# Side-chain swaps in a minibinder against a MarR family regulator

The starting design was a 68-residue minibinder with three helices. Modeling gave it no reliable placement on its target, a MarR family transcriptional regulator from Bacillota. All structures and binding changes described here came from computation, not experiment.

Target: MSDLKFKEINLQKGQFTFLTRICENQGTNQIDLSNLLKVDKTTTTKAIQKLIEAGYIEKKRDDIDKRMWRLYPKEKALKTYTFIIEEENRNIQACINNFSEEEKKLVSKLIKKMRKNIENDWKEIKNF

Starting binder: MSEMARNLEALAVKFFKVSRERRENGELTPEAEELAKDIIRLFAAVFGMDLPDDEDPFEFLEERFGVR

Predicted starting complex, target first:
């Protein structure tokens, strides 16, 4: 009820992630998007179809491989992308409200460290 | 600012997949499992998603991101 802006966008919460990645990786395809987000192909296809039907993205045939479809954001998606990122930044600031400056620096460093650890070949890391 | 949110989204996707796989394989101690649930709750809050207190955070991941 209190989040009327999400209702105005008319997107389900999980679909925002697909939208932001398409805006940041214009020309991506369904397979790469599924792998990037670690979401199964069926769920990815359904999310993309809903974004097309809502007027956020479009498919275009690849200029070189005409059997390949590439995904591009429309203007509506690019405007919504800005809103989504601003809301996420606002929520991050709320999460660290009342943190000291040292705690803010530490949490930022730890988030980057966690991302780096996961992105390394971590099947060789057993202490998780 | 948008860079931080992008990093958190990328971390969340990978963290969800990895922690679920380790839980399914019996590789999480009870303490690590509770930490993973708390981290999932934090990501839900950052992304503006409603995760009820009585819902298993790992089930929430599967519904919202299609992670298995």
């Amino acid at each position: 009820m209190s989040d009327l802006k999400f209702k105005e966008i008319n997107l389900q919460k999980g679909q925002f992630t697909f939208l932001t990645r398409i805006c940041e990786n214009q020309g991506t395809n369904q397979i790469d998007l599924s792998n990037l987000l670690k979401v199964d192909k069926t769920t990815t296809t359904k999310a993309i179809q809903k974004l097309i039907e809502a007027g956020y993205i479009e498919k275009k045939r690849d200029d070189i491989d005409k059997r390949m479809w590439r995904l591009y954001p429309k203007e509506k998606a690019l405007k919504t992308y800005t809103f989504i990122i601003e809301e996420e930044n606002r929520n991050i600031q709320a999460c660290i409200n009342n943190f000291s400056e040292e705690e803010k620096k530490l949490v930022s460093k730890l988030i980057k460290k966690m991302r780096k650890n996961i992105e390394n070949d971590w099947k060789e890391i057993k202490n998780f | 600012m948008s860079e931080m949110a992008r990093n958190l989204e990328a971390l969340a996707v990978k963290f969800f997949k990895v922690s679920r796989e380790r839980r399914e394989n019996g590789e999480l101690t009870p303490e690590a499992e509770e930490l993973a649930k708390d981290i999932i709750r934090l990501f839900a809050a950052v992304f503006g998603m409603d995760l009820p207190d009585d819902e298993d955070p790992f089930e929430f991941l599967e519904e919202r991101f299609g992670v298995r």

Each candidate was compared with the parent sequence, the best design up to that point. Swaps always refer to binder residues.

## p.Arg22Ala

With p.Arg22Ala, contact with the target was expected to persist essentially unchanged. The alanine, in helix 1, found no stable partner, and the parent's uncertain placement prevented a comparison of contacts. Arg22 was retained.

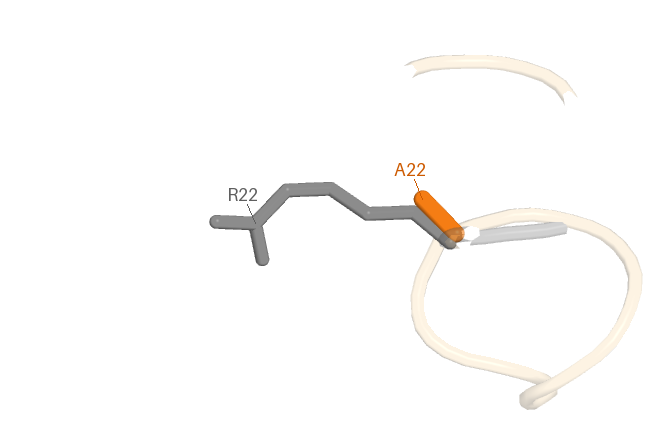
The p.Arg22Ala site, with the old binder overlaid on the new pose, has no target residue near enough to draw (in close-ups, old side chains are gray, new ones orange and target residues blue). Only one of the repeated predictions is pictured each time, with dashes for its possible hydrogen bonds; a bond that most other predictions lack is treated as absent in the text.

## p.Leu11Ala and p.Ala45Leu

Against the parent sequence, p.Leu11Ala with p.Ala45Leu gave weaker predicted binding. The pair removed nonpolar bulk from helix 1 and added it to helix 2. Neither design docked convincingly, so contacts could not explain the loss. Both swaps were discarded.

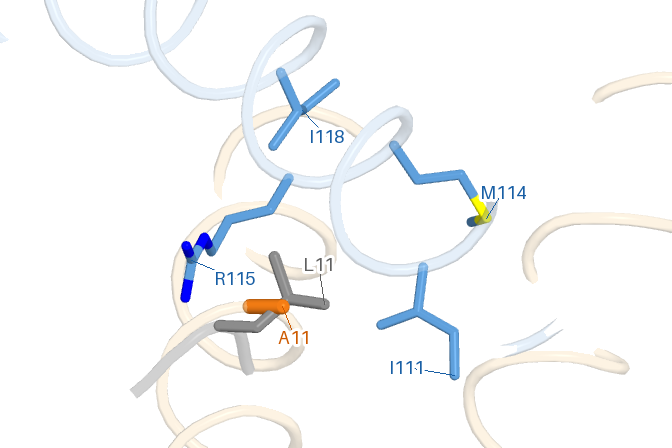
p.Leu11Ala with target Ile111, Met114, Arg115 and Ile118.

## p.Ala10Val and p.Asn25Arg

In terms of predicted binding, p.Ala10Val with p.Asn25Arg, both in helix 1, improved on the parent sequence. A defined pose emerged, with Val10 resting against target Arg115 and Arg25 grazing target Phe128. Valine offers more nonpolar surface to an arginine's aliphatic stem than alanine does, although neither swap was tested alone. Both were carried forward.

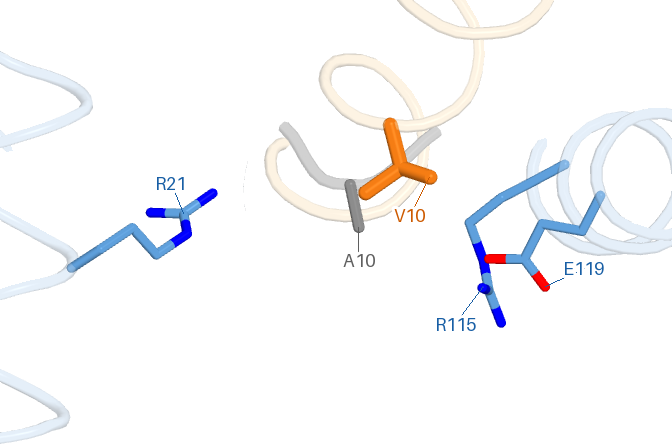
p.Ala10Val with target Arg21, Arg115 and Glu119.

## p.Glu3Leu

When p.Glu3Leu was modeled, the complex was largely unaffected. Glu3, early in helix 1, had formed a salt bridge with target Lys112, whereas leucine made no lasting contact. Nearby interactions rearranged, with binder Leu8 reaching target Ile92 and binder Glu9 approaching the like-charged target Glu88. The bridge appeared dispensable, but Glu3 stayed.

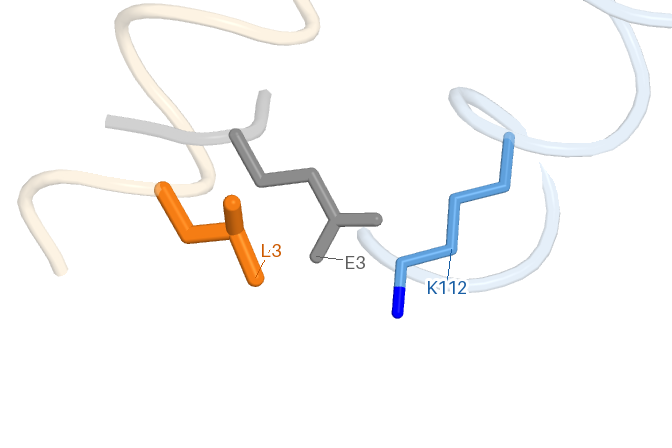
p.Glu3Leu with target Lys112.

## p.Glu9Gln

As a variant of the parent sequence, p.Glu9Gln was predicted to be a far stronger binder. Glu9, in helix 1, had made a hydrogen bond to target Thr17 and a salt bridge with target Arg21. Gln9 still lay against Thr17, but also contacted target Leu37 and hydrogen-bonded to its backbone.

Glutamine's amide can donate a hydrogen bond, which a carboxylate cannot, and is less costly to bury. These properties plausibly outweighed the lost salt bridge. The swap was adopted.

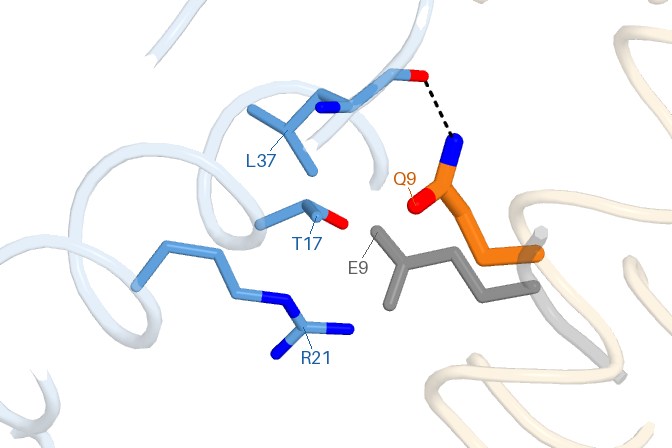
p.Glu9Gln with target Thr17, Arg21 and Leu37.

## p.Arg6Leu and p.Val10Leu

With p.Arg6Leu and p.Val10Leu in helix 1, contact with the target was expected to weaken sharply. Arg6 had formed a salt bridge with target Glu24 and lain against target Arg21 despite their like charges, while Val10 had contacted target Arg115. The candidate no longer had a dependable pose. Loss of the bridge, crowding at position 10, or both may have been responsible, and the pair was rejected.

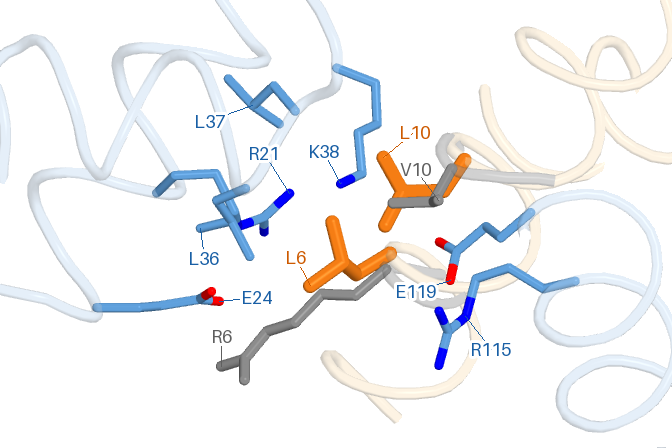
p.Arg6Leu and p.Val10Leu with target residues including Arg21, Glu24, Lys38 and Arg115.

## p.Arg6Ala and p.Leu8Gln

Compared with the parent sequence, p.Arg6Ala with p.Leu8Gln was weaker in predicted binding. Ala6 only brushed target Arg21 and Glu24, without a salt bridge. Position 8, also in helix 1, traded slight contact with target Ile111 for slight contact with target Ile92 and Arg115.

The pose shifted: binder Gln9 gained hydrogen bonds to target Thr20 and Glu88, but binder Met4 left target Ile111 and binder Asn7 lost target Lys112 and Arg115. Both candidates lacking Arg6 had fared worse, suggesting an anchoring role, though each carried a second swap. The parent was kept.

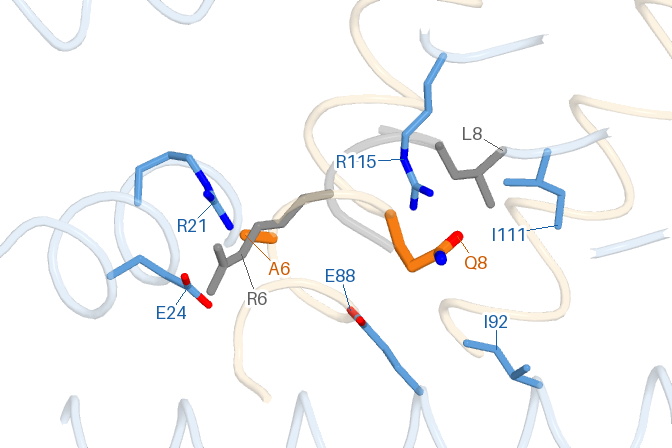
p.Arg6Ala and p.Leu8Gln with target Arg21, Glu24, Glu88, Ile92, Ile111 and Arg115.

## p.Ser2Gly and p.Gly66Lys

For predicted binding, p.Ser2Gly with p.Gly66Lys was a step backward. Position 2, at the start of helix 1, lost a faint contact with target Asn89. In the C-terminal loop, Lys66 preserved glycine's backbone hydrogen bond to target Thr43 and added packing there.

These contacts did not explain the decline. Glycine may have loosened the helix, or lysine strained the loop. Neither swap was kept.

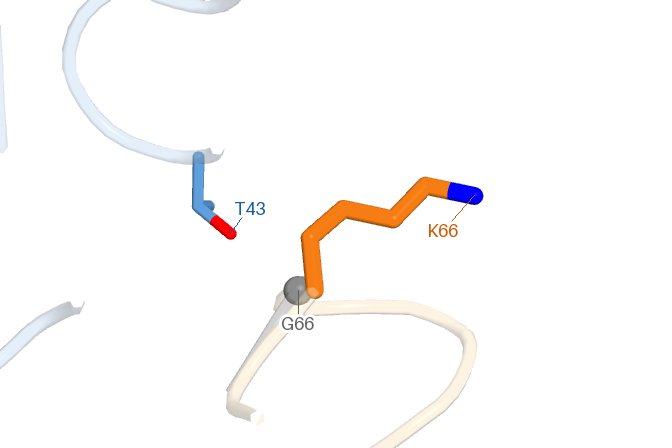
p.Gly66Lys with target Thr43.

## p.Lys14Leu and p.Phe65Met

When p.Lys14Leu and p.Phe65Met were modeled, the complex was stabilized. Lys14, in helix 1, had contacted target Lys38, Glu119 and Trp122, forming a salt bridge with the glutamate but placing its charge near the lysine's. Leu14 kept all three neighbors and added target Ile118. In helix 3, Met65 lay against target Gly14 and Thr17, as phenylalanine had.

Relief of repulsion and better nonpolar packing at position 14 offered a plausible explanation, but a contribution from Met65 could not be excluded. Both swaps entered the parent sequence.

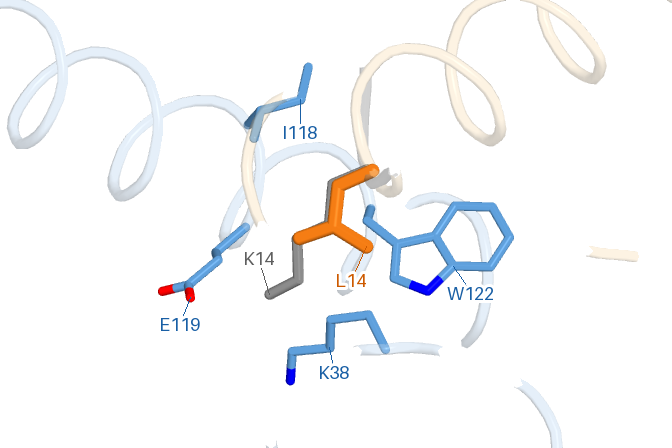
p.Lys14Leu with target Lys38, Ile118, Glu119 and Trp122.

## p.Val13Thr and p.Met49Leu

The candidate carrying p.Val13Thr and p.Met49Leu was predicted to bind about as well as the parent sequence. Thr13, in helix 1, maintained contact with target Lys38, and the loop residue Leu49 with target Lys13. Binder Val18 additionally reached target Asp121. These swaps roughly conserved side-chain size, and neither was adopted.

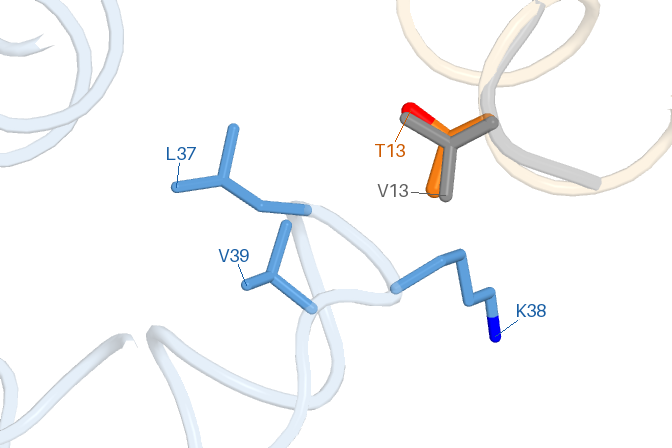
p.Val13Thr with target Leu37, Lys38 and Val39.

## p.Met49Leu

With p.Met49Leu alone, contact with the target was expected to remain much the same. Either nonpolar side chain could apparently cover the stem of target Lys13. Binder Val18 again met target Asp121, without evident benefit, and Met49 stayed.

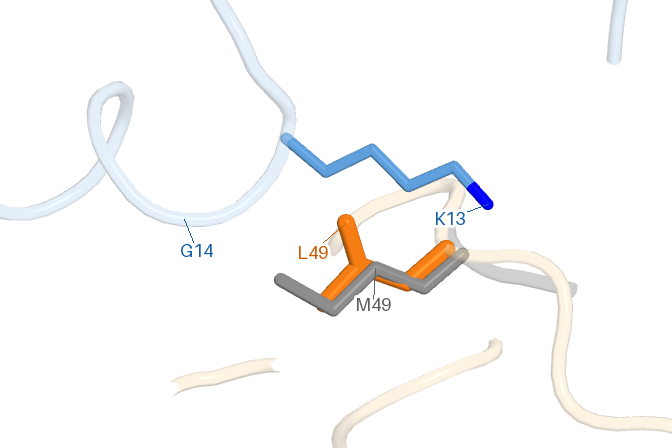
p.Met49Leu with target Lys13 and Gly14.

## p.Val13Thr and p.Arg68Asn

Set against the parent sequence, p.Val13Thr with p.Arg68Asn was roughly equivalent in predicted binding. Thr13 again rested on target Lys38. The binder's terminal residue only skimmed target Asp40 as either arginine or asparagine, so its charge probably contributed little. The parent was unchanged.

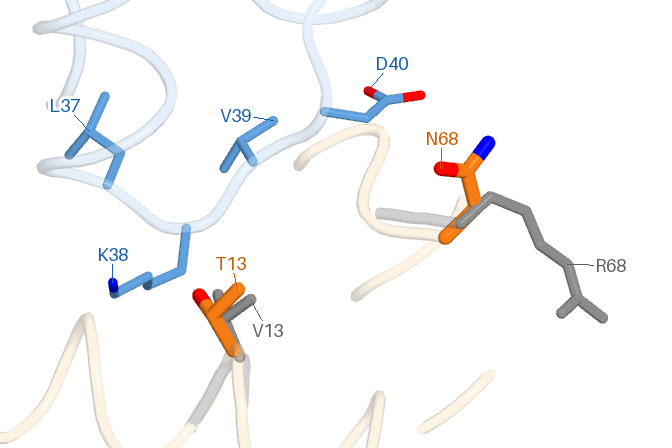
p.Val13Thr and p.Arg68Asn with target Leu37, Lys38, Val39 and Asp40.

## p.Leu11Glu

In terms of predicted binding, p.Leu11Glu was a setback. Leu11, in helix 1, had nestled against target Met114, Arg115 and Ile118. Glutamate exchanged Ile118 for target Ile111 and hydrogen-bonded to the Arg115 backbone, while binder Gln9 lost its bond to the target Leu37 backbone.

New packing by binder Leu8, Phe15 and Arg22 did not compensate. A carboxylate probably suited this largely nonpolar patch poorly, and the earlier decline with Ala11 was also compatible with a need for hydrophobic bulk. Leu11 was retained.

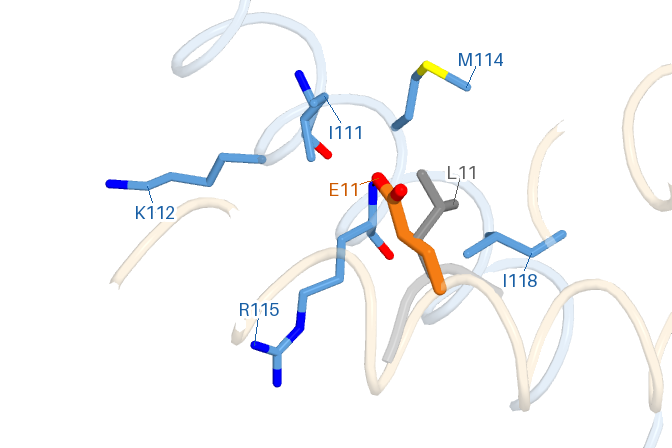
p.Leu11Glu with target Ile111, Lys112, Met114, Arg115 and Ile118.

## p.Leu14Val and p.Arg22Gln

When p.Leu14Val and p.Arg22Gln were modeled, the complex was about as stable as before. Val14 preserved leucine's contacts with target Lys38, Ile118, Glu119 and Trp122, and binder Val10 also reached Glu119. Gln22 reduced a salt bridge with target Asp121 to a glancing contact, suggesting that this bridge was not essential. Neither swap was carried forward.

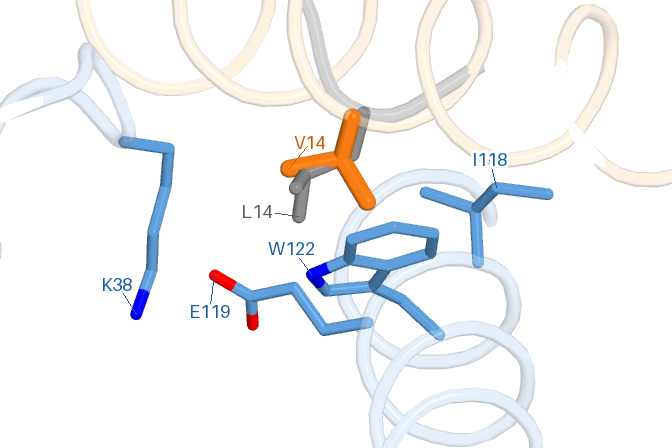
p.Leu14Val with target Lys38, Ile118, Glu119 and Trp122.

## p.Leu14Thr and p.Met65Gln

As a variant of the parent sequence, p.Leu14Thr with p.Met65Gln was predicted to be a comparably effective binder. Thr14 lost target Lys38 but kept Ile118, Glu119 and Trp122. Gln65 gave up packing against target Gly14 and Thr17, merely brushing Gly14 and Thr43.

New contacts from binder Met1, Val10 and Arg22 may have offset these losses. The tolerance of threonine suggested that neutrality mattered more at position 14 than leucine's bulk. The parent was kept.

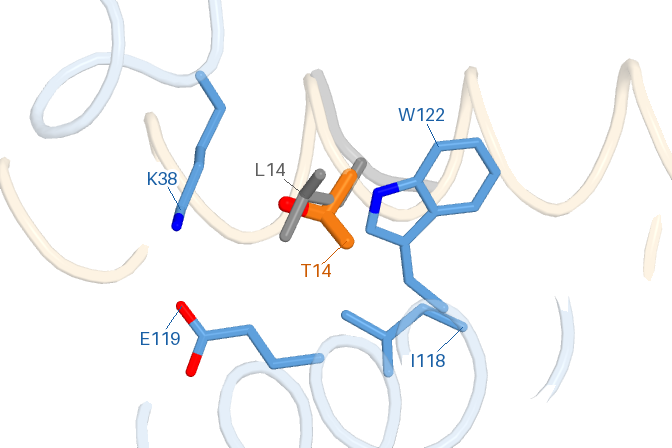
p.Leu14Thr with target Lys38, Ile118, Glu119 and Trp122.

## p.Val13Thr

With p.Val13Thr alone, contact with the target was expected to hold roughly steady. Threonine shares valine's branched shape and packed similarly against target Lys38, its hydroxyl bringing no apparent gain or penalty. Val13 remained.

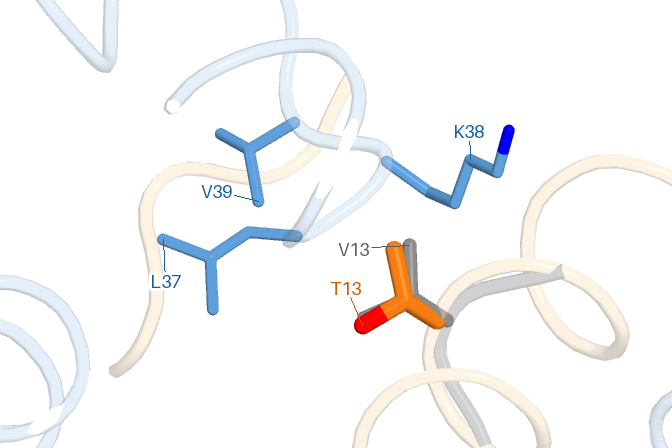
p.Val13Thr with target Leu37, Lys38 and Val39.

## The best design and what the target favored

The best design combined p.Glu9Gln, p.Ala10Val, p.Lys14Leu, p.Asn25Arg and p.Phe65Met. It had a confidently modeled interface and far better predicted binding than the starting design.

Final binder: MSEMARNLQVLAVLFFKVSRERRERGELTPEAEELAKDIIRLFAAVFGMDLPDDEDPFEFLEERMGVR

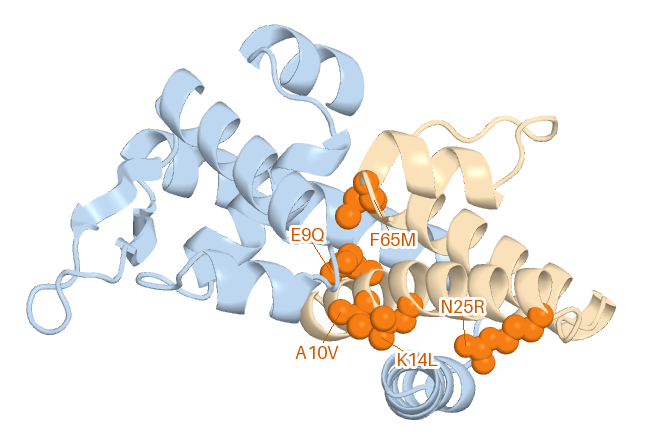
The final complex, with the target pale blue, the binder pale orange and side chains differing from the start shown as orange spheres.

Helix 1 carried most of the interface, with its Leu11, Leu14, Phe15 and Val18 gathered around target Ile118. Support came from helix 2, against target Glu88, Asn91, Ile92 and Met114, and from binder residues 48, 49, 65 and 66, near target Lys13, Gly14, Thr17 and Thr43.

The predictions favored glutamine at binder position 9, hydrogen-bonded in the final model to target Arg21 and the Leu37 backbone, and hydrophobic leucine at 11. On evidence from paired swaps, they also favored arginine at 6, bridging to target Glu24 and Glu88, compact valine at 10, and an uncharged residue at 14, whether leucine, valine or threonine. Binder positions 3, 13, 22, 49, 65 and 68 tolerated the alternatives tried.

The predictions argued against glutamate at binder position 9 or 11 and, less certainly, against removing Arg6, enlarging Val10, placing lysine at 14 or combining Gly2 with Lys66. Overall, they favored neutral, well-fitting side chains along the middle of helix 1, even at the cost of a salt bridge.